Minibinder variants against a D-isomer specific 2-hydroxyacid dehydrogenase

The target was a D-isomer specific 2-hydroxyacid dehydrogenase NAD-binding domain-containing protein from Gammaproteobacteria.

Target sequence: MALLFSYAGADPESWRREFAKHLPDLDFRVFPDVGDPAEIEFVALWMHPVGDLRHYPNLKAILSFGAGVEHIIRDPELPAGVPIVRLVDDLVVRDMAMHAVHWVIHFHRNYHLYQQDQPKKLWRRHPHRDPAQRRVGFLGMGAMGAVAAKFVRDLGFSVSGWGRDPVNVEGVEFYQGDESLAAFLQQTDILINVLPLTPATENLLNAERFAQLPAGACVINISRGPILVENDLIEALDSGHLEAAALDVFRSEPLAAESPLWGHPKVFVTPHIAGINYAHSAARLMADNIKRVEAGEPPFPIYDPVRGY

Starting binder: MEEVIRELTDYMLDIFREESRRGELDAYQLFADFTLKYRELTGNTDPDDIYDAYNKVYAKVYRRAKKMGLF

Computed backbone of the complex, before any changes:
């Protein structure tokens, strides 16, 4: 049983050691040193070369380094019938939830305003309201959205979520389906986008949807850049309708130096850091999925091309 | 194009060597650094072209780094 490690830019020896803790007899190969292609039964990959996977006739599963699989499905030559296994790691989910909590607190406590005041030497207090009167809305209530919603709820905020699939999180009001989206947005003071990128979510956060948010709302995007229309956001911030935005993801990454987002006084940029893999945890999860497949069990979670995630 | 690939390979090898020495290799950051340099050198922003060039360049970087004993 051979695993091909195709993770350009990663330290292959560090990953070899982490996999060996769980699969000590694993034949660990590092792309491009594949050996006999017929011996490759698993690939663990990030941004693999287009068409490479057609060379592995005995491939049983594609293990993604990440919960998002856009880097894989861009390849039009993927082998049919081979599951793509997403990496959904509780440690990363917690980190992303902490990132969301940071920005909720940052905007609620007006830290963005104090950052503007400090270089002006302004001794000016910006009162904040009781957290229970600040409405935080999660656009997406999957694994990450539900955890983040619980964290924010436990801090005393009023929390709601939106999604297409039914979700029940205690103490979180849930809005289901396309017909409820406007009502959800109209009662959201701090919006956090955690939706997966699909044809249905691309460009979802546009001028119409920003206008549905209350005046003074803040927007946080930590899932995928193409869900948000960047020029529409800039216009909503410039008009004064939206107060601020925290963006960890962008339509084109890395963000071009020329982008007006870098210099916009109401935009806070981080370079796609909300959720970063832990090698020890990722290797364990991938090894567990290899063991499942070897025992005749399906790996999970599998990317569903109809659902788009 | 061969000169661009050579320049990108040298650029990325320098980053890879420095980050590997410090135990700070980050695959996303390496791809981001490559992408910015590729755009600067070529003016091409097509994601598929960037990904294809990245994989070609990284294969060269990997072989050279292996010969240098970096892993």

All structures and binding changes were predicted by computer, and none was measured in the lab.

1. The first step combined Y51R and Y58W in binder helix 3. Y51 had rested against target M47 and R74, and Y58 against target A8 and G9. The predicted interaction benefited, and the variant became the running best. R51 hydrogen-bonded to target H48 and the backbones of H48 and H71, which may have outweighed repulsion from nearby R74. W58 covered the same target pair with a larger ring. This step alone could not apportion the gain.

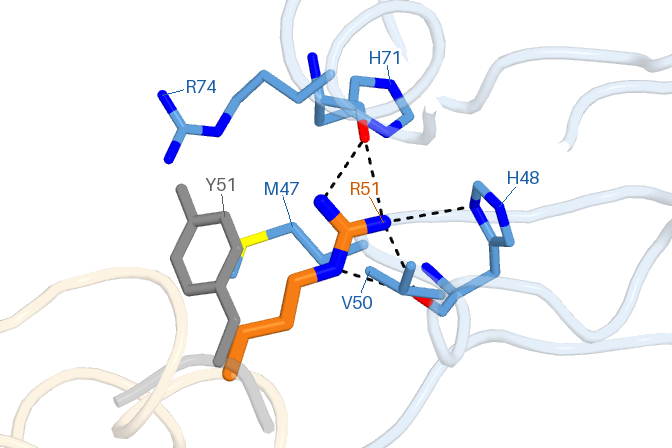
Y51R, with the old side chain in gray, the new one in orange, and target M47, H48, V50, H71 and R74 in blue. Here and below, any dashes link polar atoms that lie close in one sampled model; the text goes by what most predictions agree on, which may be fewer bonds.

2. L25Y changed a binder loop residue touching target D11, and F31W a helix 2 residue lying on target W46 and M47. The predicted verdict was neutral, and neither was kept. Y25 added contact with target G9 and A10, including a bond to the G9 backbone, while W31 traded target W46 for E253 and P254. Gains and losses may have cancelled.

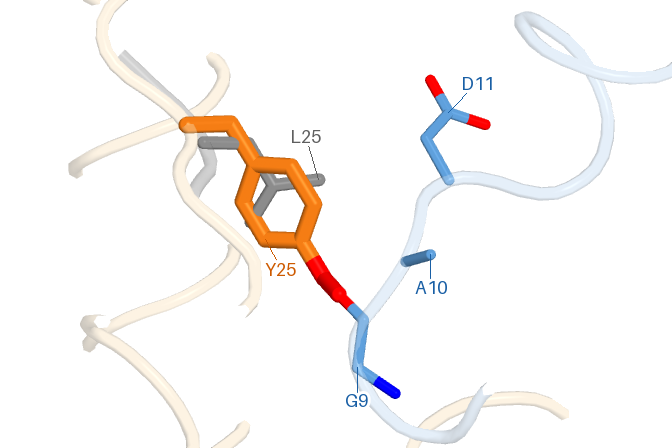
L25Y beside target G9, A10 and D11.

3. F31Y was paired with F71V. Binder F31 had lain on target W46 and M47, and the C-terminal F71 on target P12 and E13. Modeling suggested that the binder retained its affinity, and the running best stood. Y31 kept both partners, whereas V71 kept only P12. The added hydroxyl and the smaller terminal residue seemed tolerable together.

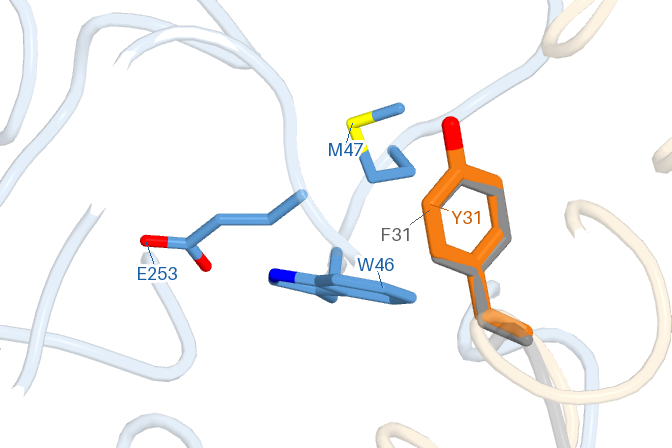
Binder F31Y with target W46, M47 and E253.

4. Y54L replaced a helix 3 tyrosine that touched target A8 and hydrogen-bonded to its backbone. Given this mutation, the binder was expected to bind no differently, and the running best was unchanged. Leucine still reached A8 but could not form the bond, which therefore probably contributed little.

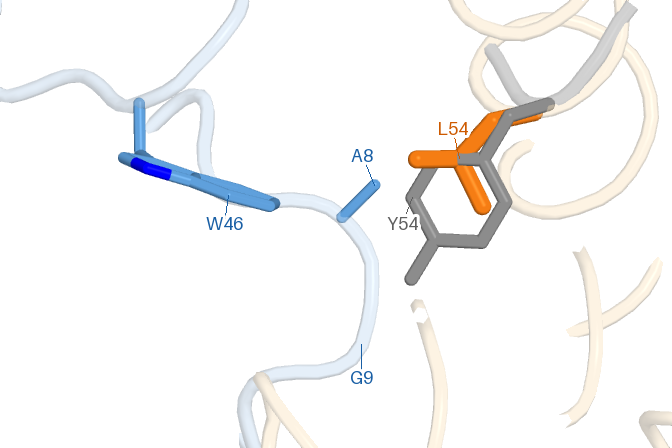
Y54L near target A8, G9 and W46.

5. R51Y and Y62R both fell in helix 3. R51 had bonded to target H48 and H71, and Y62 had leaned on target V30 and P32. The predicted interaction suffered, and the pair was dropped. Y51 returned to target M47 and R74 without those bonds. R62 left P32 and formed a salt bridge with target D33, while binder K66 lost its own. Either mutation could have been responsible.

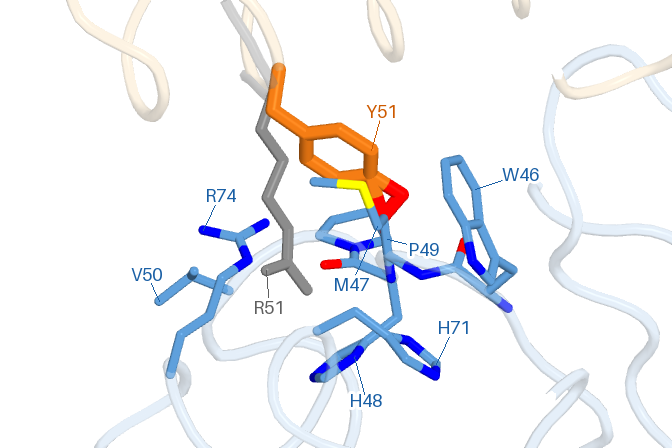
R51Y among target M47, H48, V50, H71 and R74.

6. W58Y restored the starting residue where tryptophan had covered target A8 and G9. The computed verdict was a loss, so W58 stayed. Tyrosine touched both residues and even added a hydrogen bond to the target A10 backbone. A broad ring over this small-residue loop apparently mattered more than the extra bond.

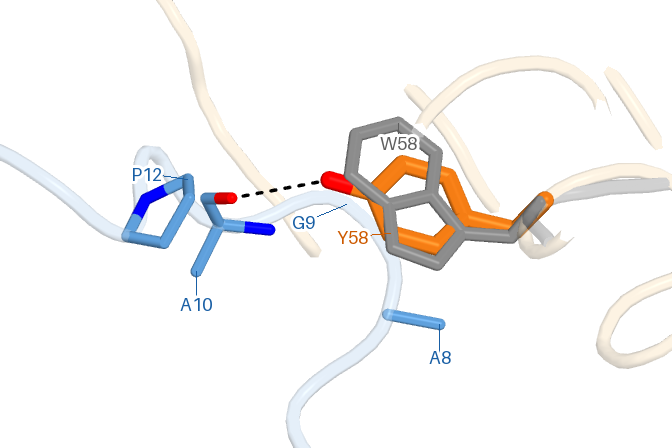
W58Y against target A8, G9, A10 and P12.

7. L30F altered a helix 2 residue that sat against target G9. Modeling suggested that the binder gained affinity, and this became the running best. F30 still met G9, while binder W58 gained a hydrogen bond to the backbone of target F31 and binder Y62 settled against target D33. Glycine leaves its backbone exposed, so a flat ring may have fitted there better than a branched chain.

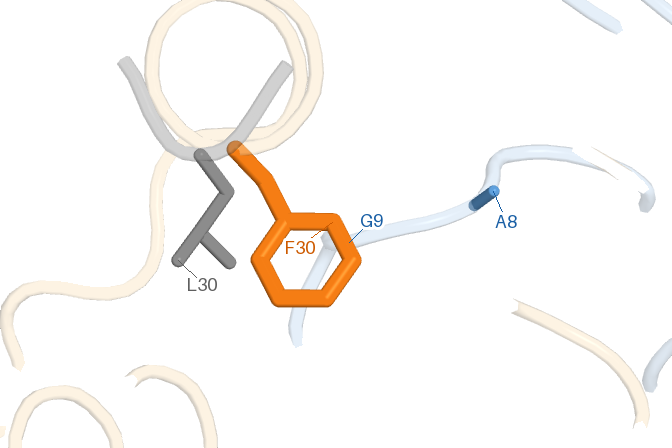
L30F next to target A8 and G9.

8. T35K in helix 2 came with R63V in helix 3. T35 had contacted target P254, and R63 had only grazed target P32. With these mutations the binder was predicted to bind worse, and both were discarded. K35 kept P254 and bonded to the target E253 backbone, while V63 made no lasting contact. Binder Y28 parted from target W46 and binder W58 lost its backbone bond, possibly explaining the decline without implicating either mutation alone.

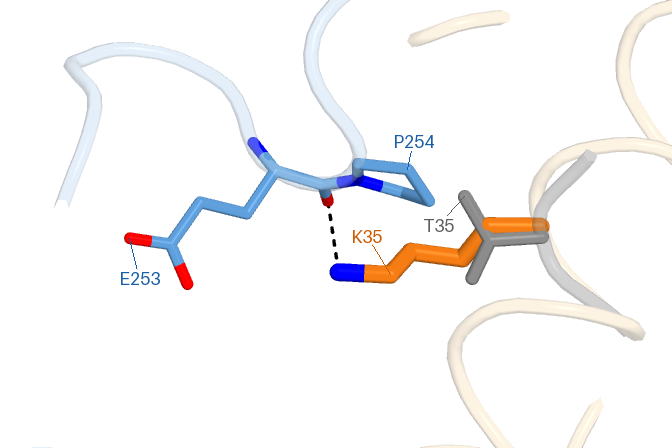
T35K beside target E253 and P254.

9. R51F replaced the arginine that lay along target M47, H48 and V50 and bonded to H48 and H71. The modeled interaction suffered, so R51 remained. Like tyrosine, phenylalanine touched only target M47 and R74. The site appeared to prefer a long hydrogen-bond donor able to reach backbone carbonyls.

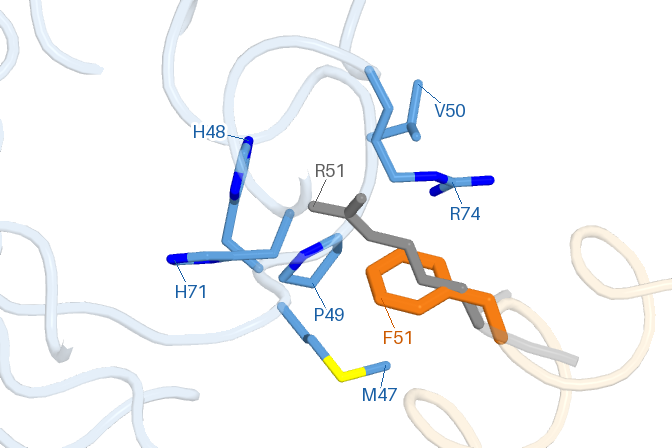
R51F with target M47, H48, P49, V50, H71 and R74.

10. A32V was combined with W58Q. A32, in helix 2, had touched target P254, and W58 had covered target A8 and G9 while bonding to target F31. The predicted verdict was a loss, and neither was carried forward. V32 kept P254, but Q58 held only A8, and binder R51 lost part of its network. Removing the broad ring was a plausible cause, as in step 6, though valine could have contributed.

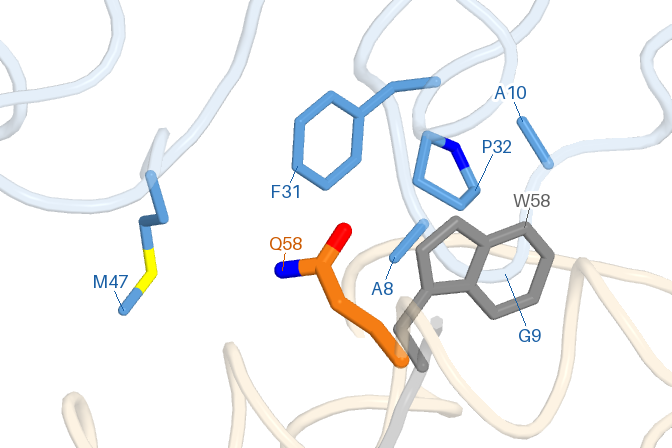
W58Q near target A8, G9, A10, F31, P32 and M47.

11. R51A and F71G shortened two binder side chains. R51 had bonded to target H48 and H71, and F71 had rested on target P12 and E13. Modeling suggested that the binder lost affinity, and the running best stood. A51 touched only target M47, G71 scarcely reached E13, and binder Y62 let go of target D33. The missing arginine bonds probably mattered, as in step 9, but the share due to F71G was unknown.

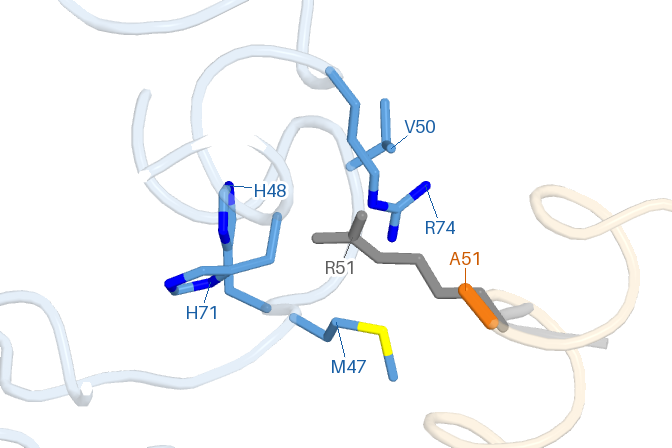
R51A facing target M47, H48, V50, H71 and R74.

12. L25W and F31L changed the binder residues touching target D11 and the target W46 and M47 pair, respectively. Given both, the binder was expected to bind worse, and they were set aside. W25 made the same contacts as Y25 in step 2, but L31 left W46 and merely brushed M47. Binder W58 and Y62 also lost hydrogen bonds. The comparison suggested, without isolating it, a need for an aromatic ring at binder position 31.

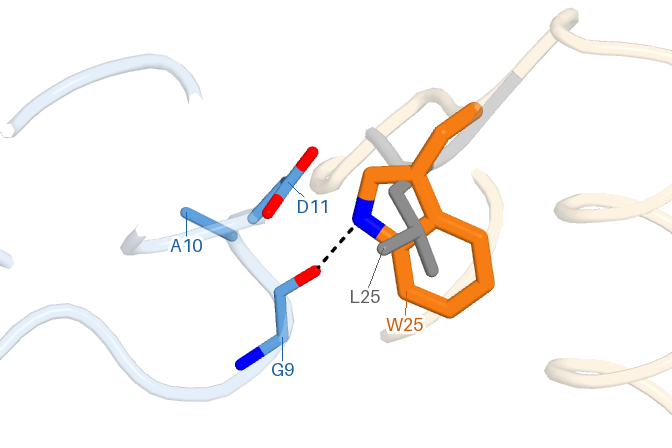
L25W beside target G9, A10 and D11.

13. Y54L was paired with A59V in helix 3. Y54 had bonded to the target A8 backbone, and A59 had touched target P32. The predicted interaction benefited, and both entered the running best. L54 made no consistent contact, while V59 reached target F31 as well as P32. Binder F16 also met target G9, and binder F31 met target E253. Since Y54L alone had been neutral, valine filling spare space was the likelier cause, although that earlier test preceded L30F.

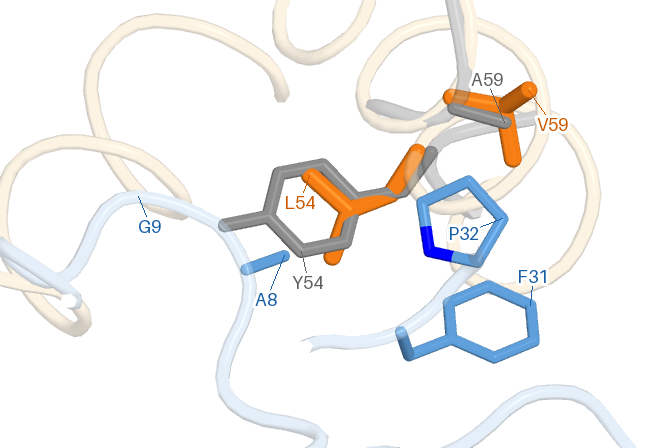
A59V and Y54L with target A8, G9, F31 and P32.

14. A32S added a hydroxyl to the helix 2 residue facing target P254. The computed verdict was neutral, and alanine stayed. Serine preserved the contact, although binder F31 slipped away from target E253. Its similar size probably made it an acceptable substitute.

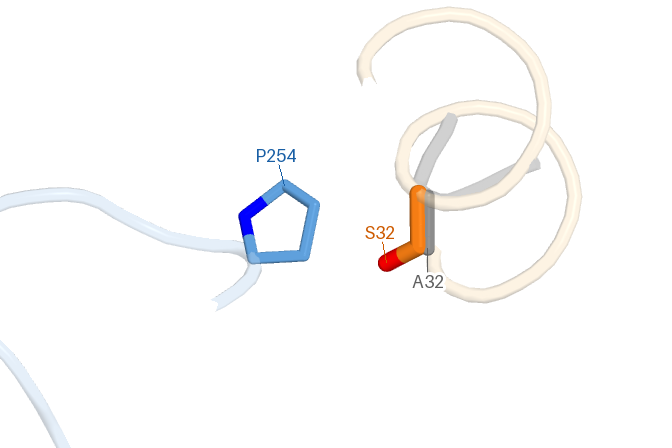
A32S against target P254.

15. Y62R was combined with K66F in helix 3. Y62 had spanned target V30, P32 and D33 and hydrogen-bonded to D33, with which K66 formed a salt bridge. Modeling suggested that the binder lost affinity, and neither was kept. R62 took over the salt bridge and bonded to the target F31 backbone but left P32. F66 found no stable partner, and binder W58 lost its backbone bond. As in step 5, arginine may not have made up for both the tyrosine packing and the lysine bridge, though Y62R was never tested alone.

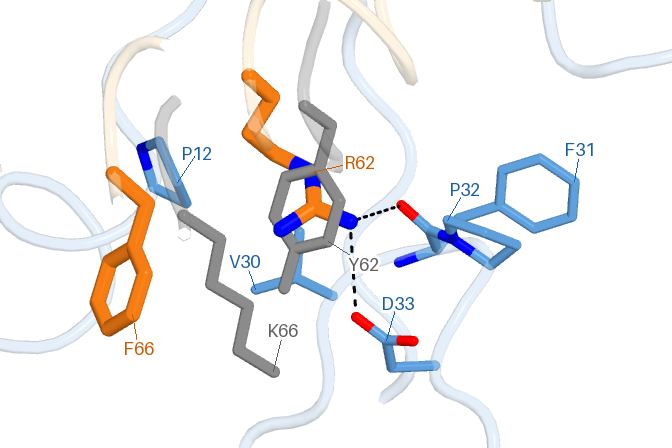
Y62R and K66F near target P12, V30, F31, P32 and D33.

The overall best design came from step 13. It carried L30F, Y51R, Y54L, Y58W and A59V, and its predicted binding ranked far above that of the start.

Final binder: MEEVIRELTDYMLDIFREESRRGELDAYQFFADFTLKYRELTGNTDPDDIRDALNKVWVKVYRRAKKMGLF

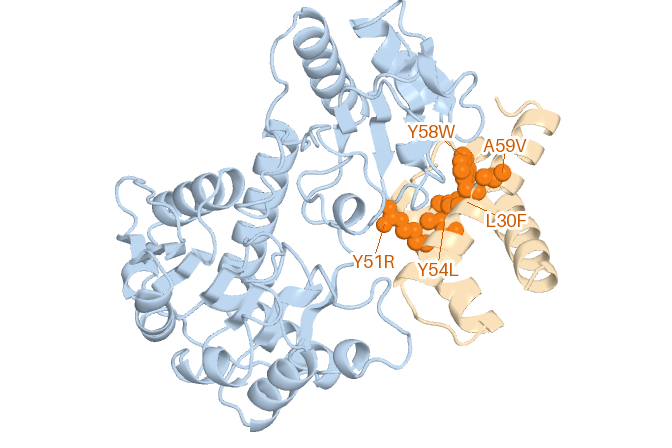
The final complex, with the target in pale blue, the binder in pale orange and the side chains that differ from the start as orange spheres.

The predictions favored an interface carried by binder helices 2 and 3, with broad rings over the target's A8 and G9 loop: phenylalanine at binder position 30 and tryptophan at 58. They also favored arginine at 51, bonding to target H48 and H71. Evidence from paired mutations pointed to an aromatic residue at binder position 31 against target M47, valine at 59 against target F31 and P32, and tyrosine at 62 with lysine at 66 around target D33. Binder position 32 accepted alanine or serine, and 54 accepted tyrosine or leucine. The changes to avoid were a ring at 51, a smaller side chain at 58 and, less certainly, alanine at 51, leucine at 31 or arginine at 62. An extra hydrogen bond did not by itself ensure better predicted binding.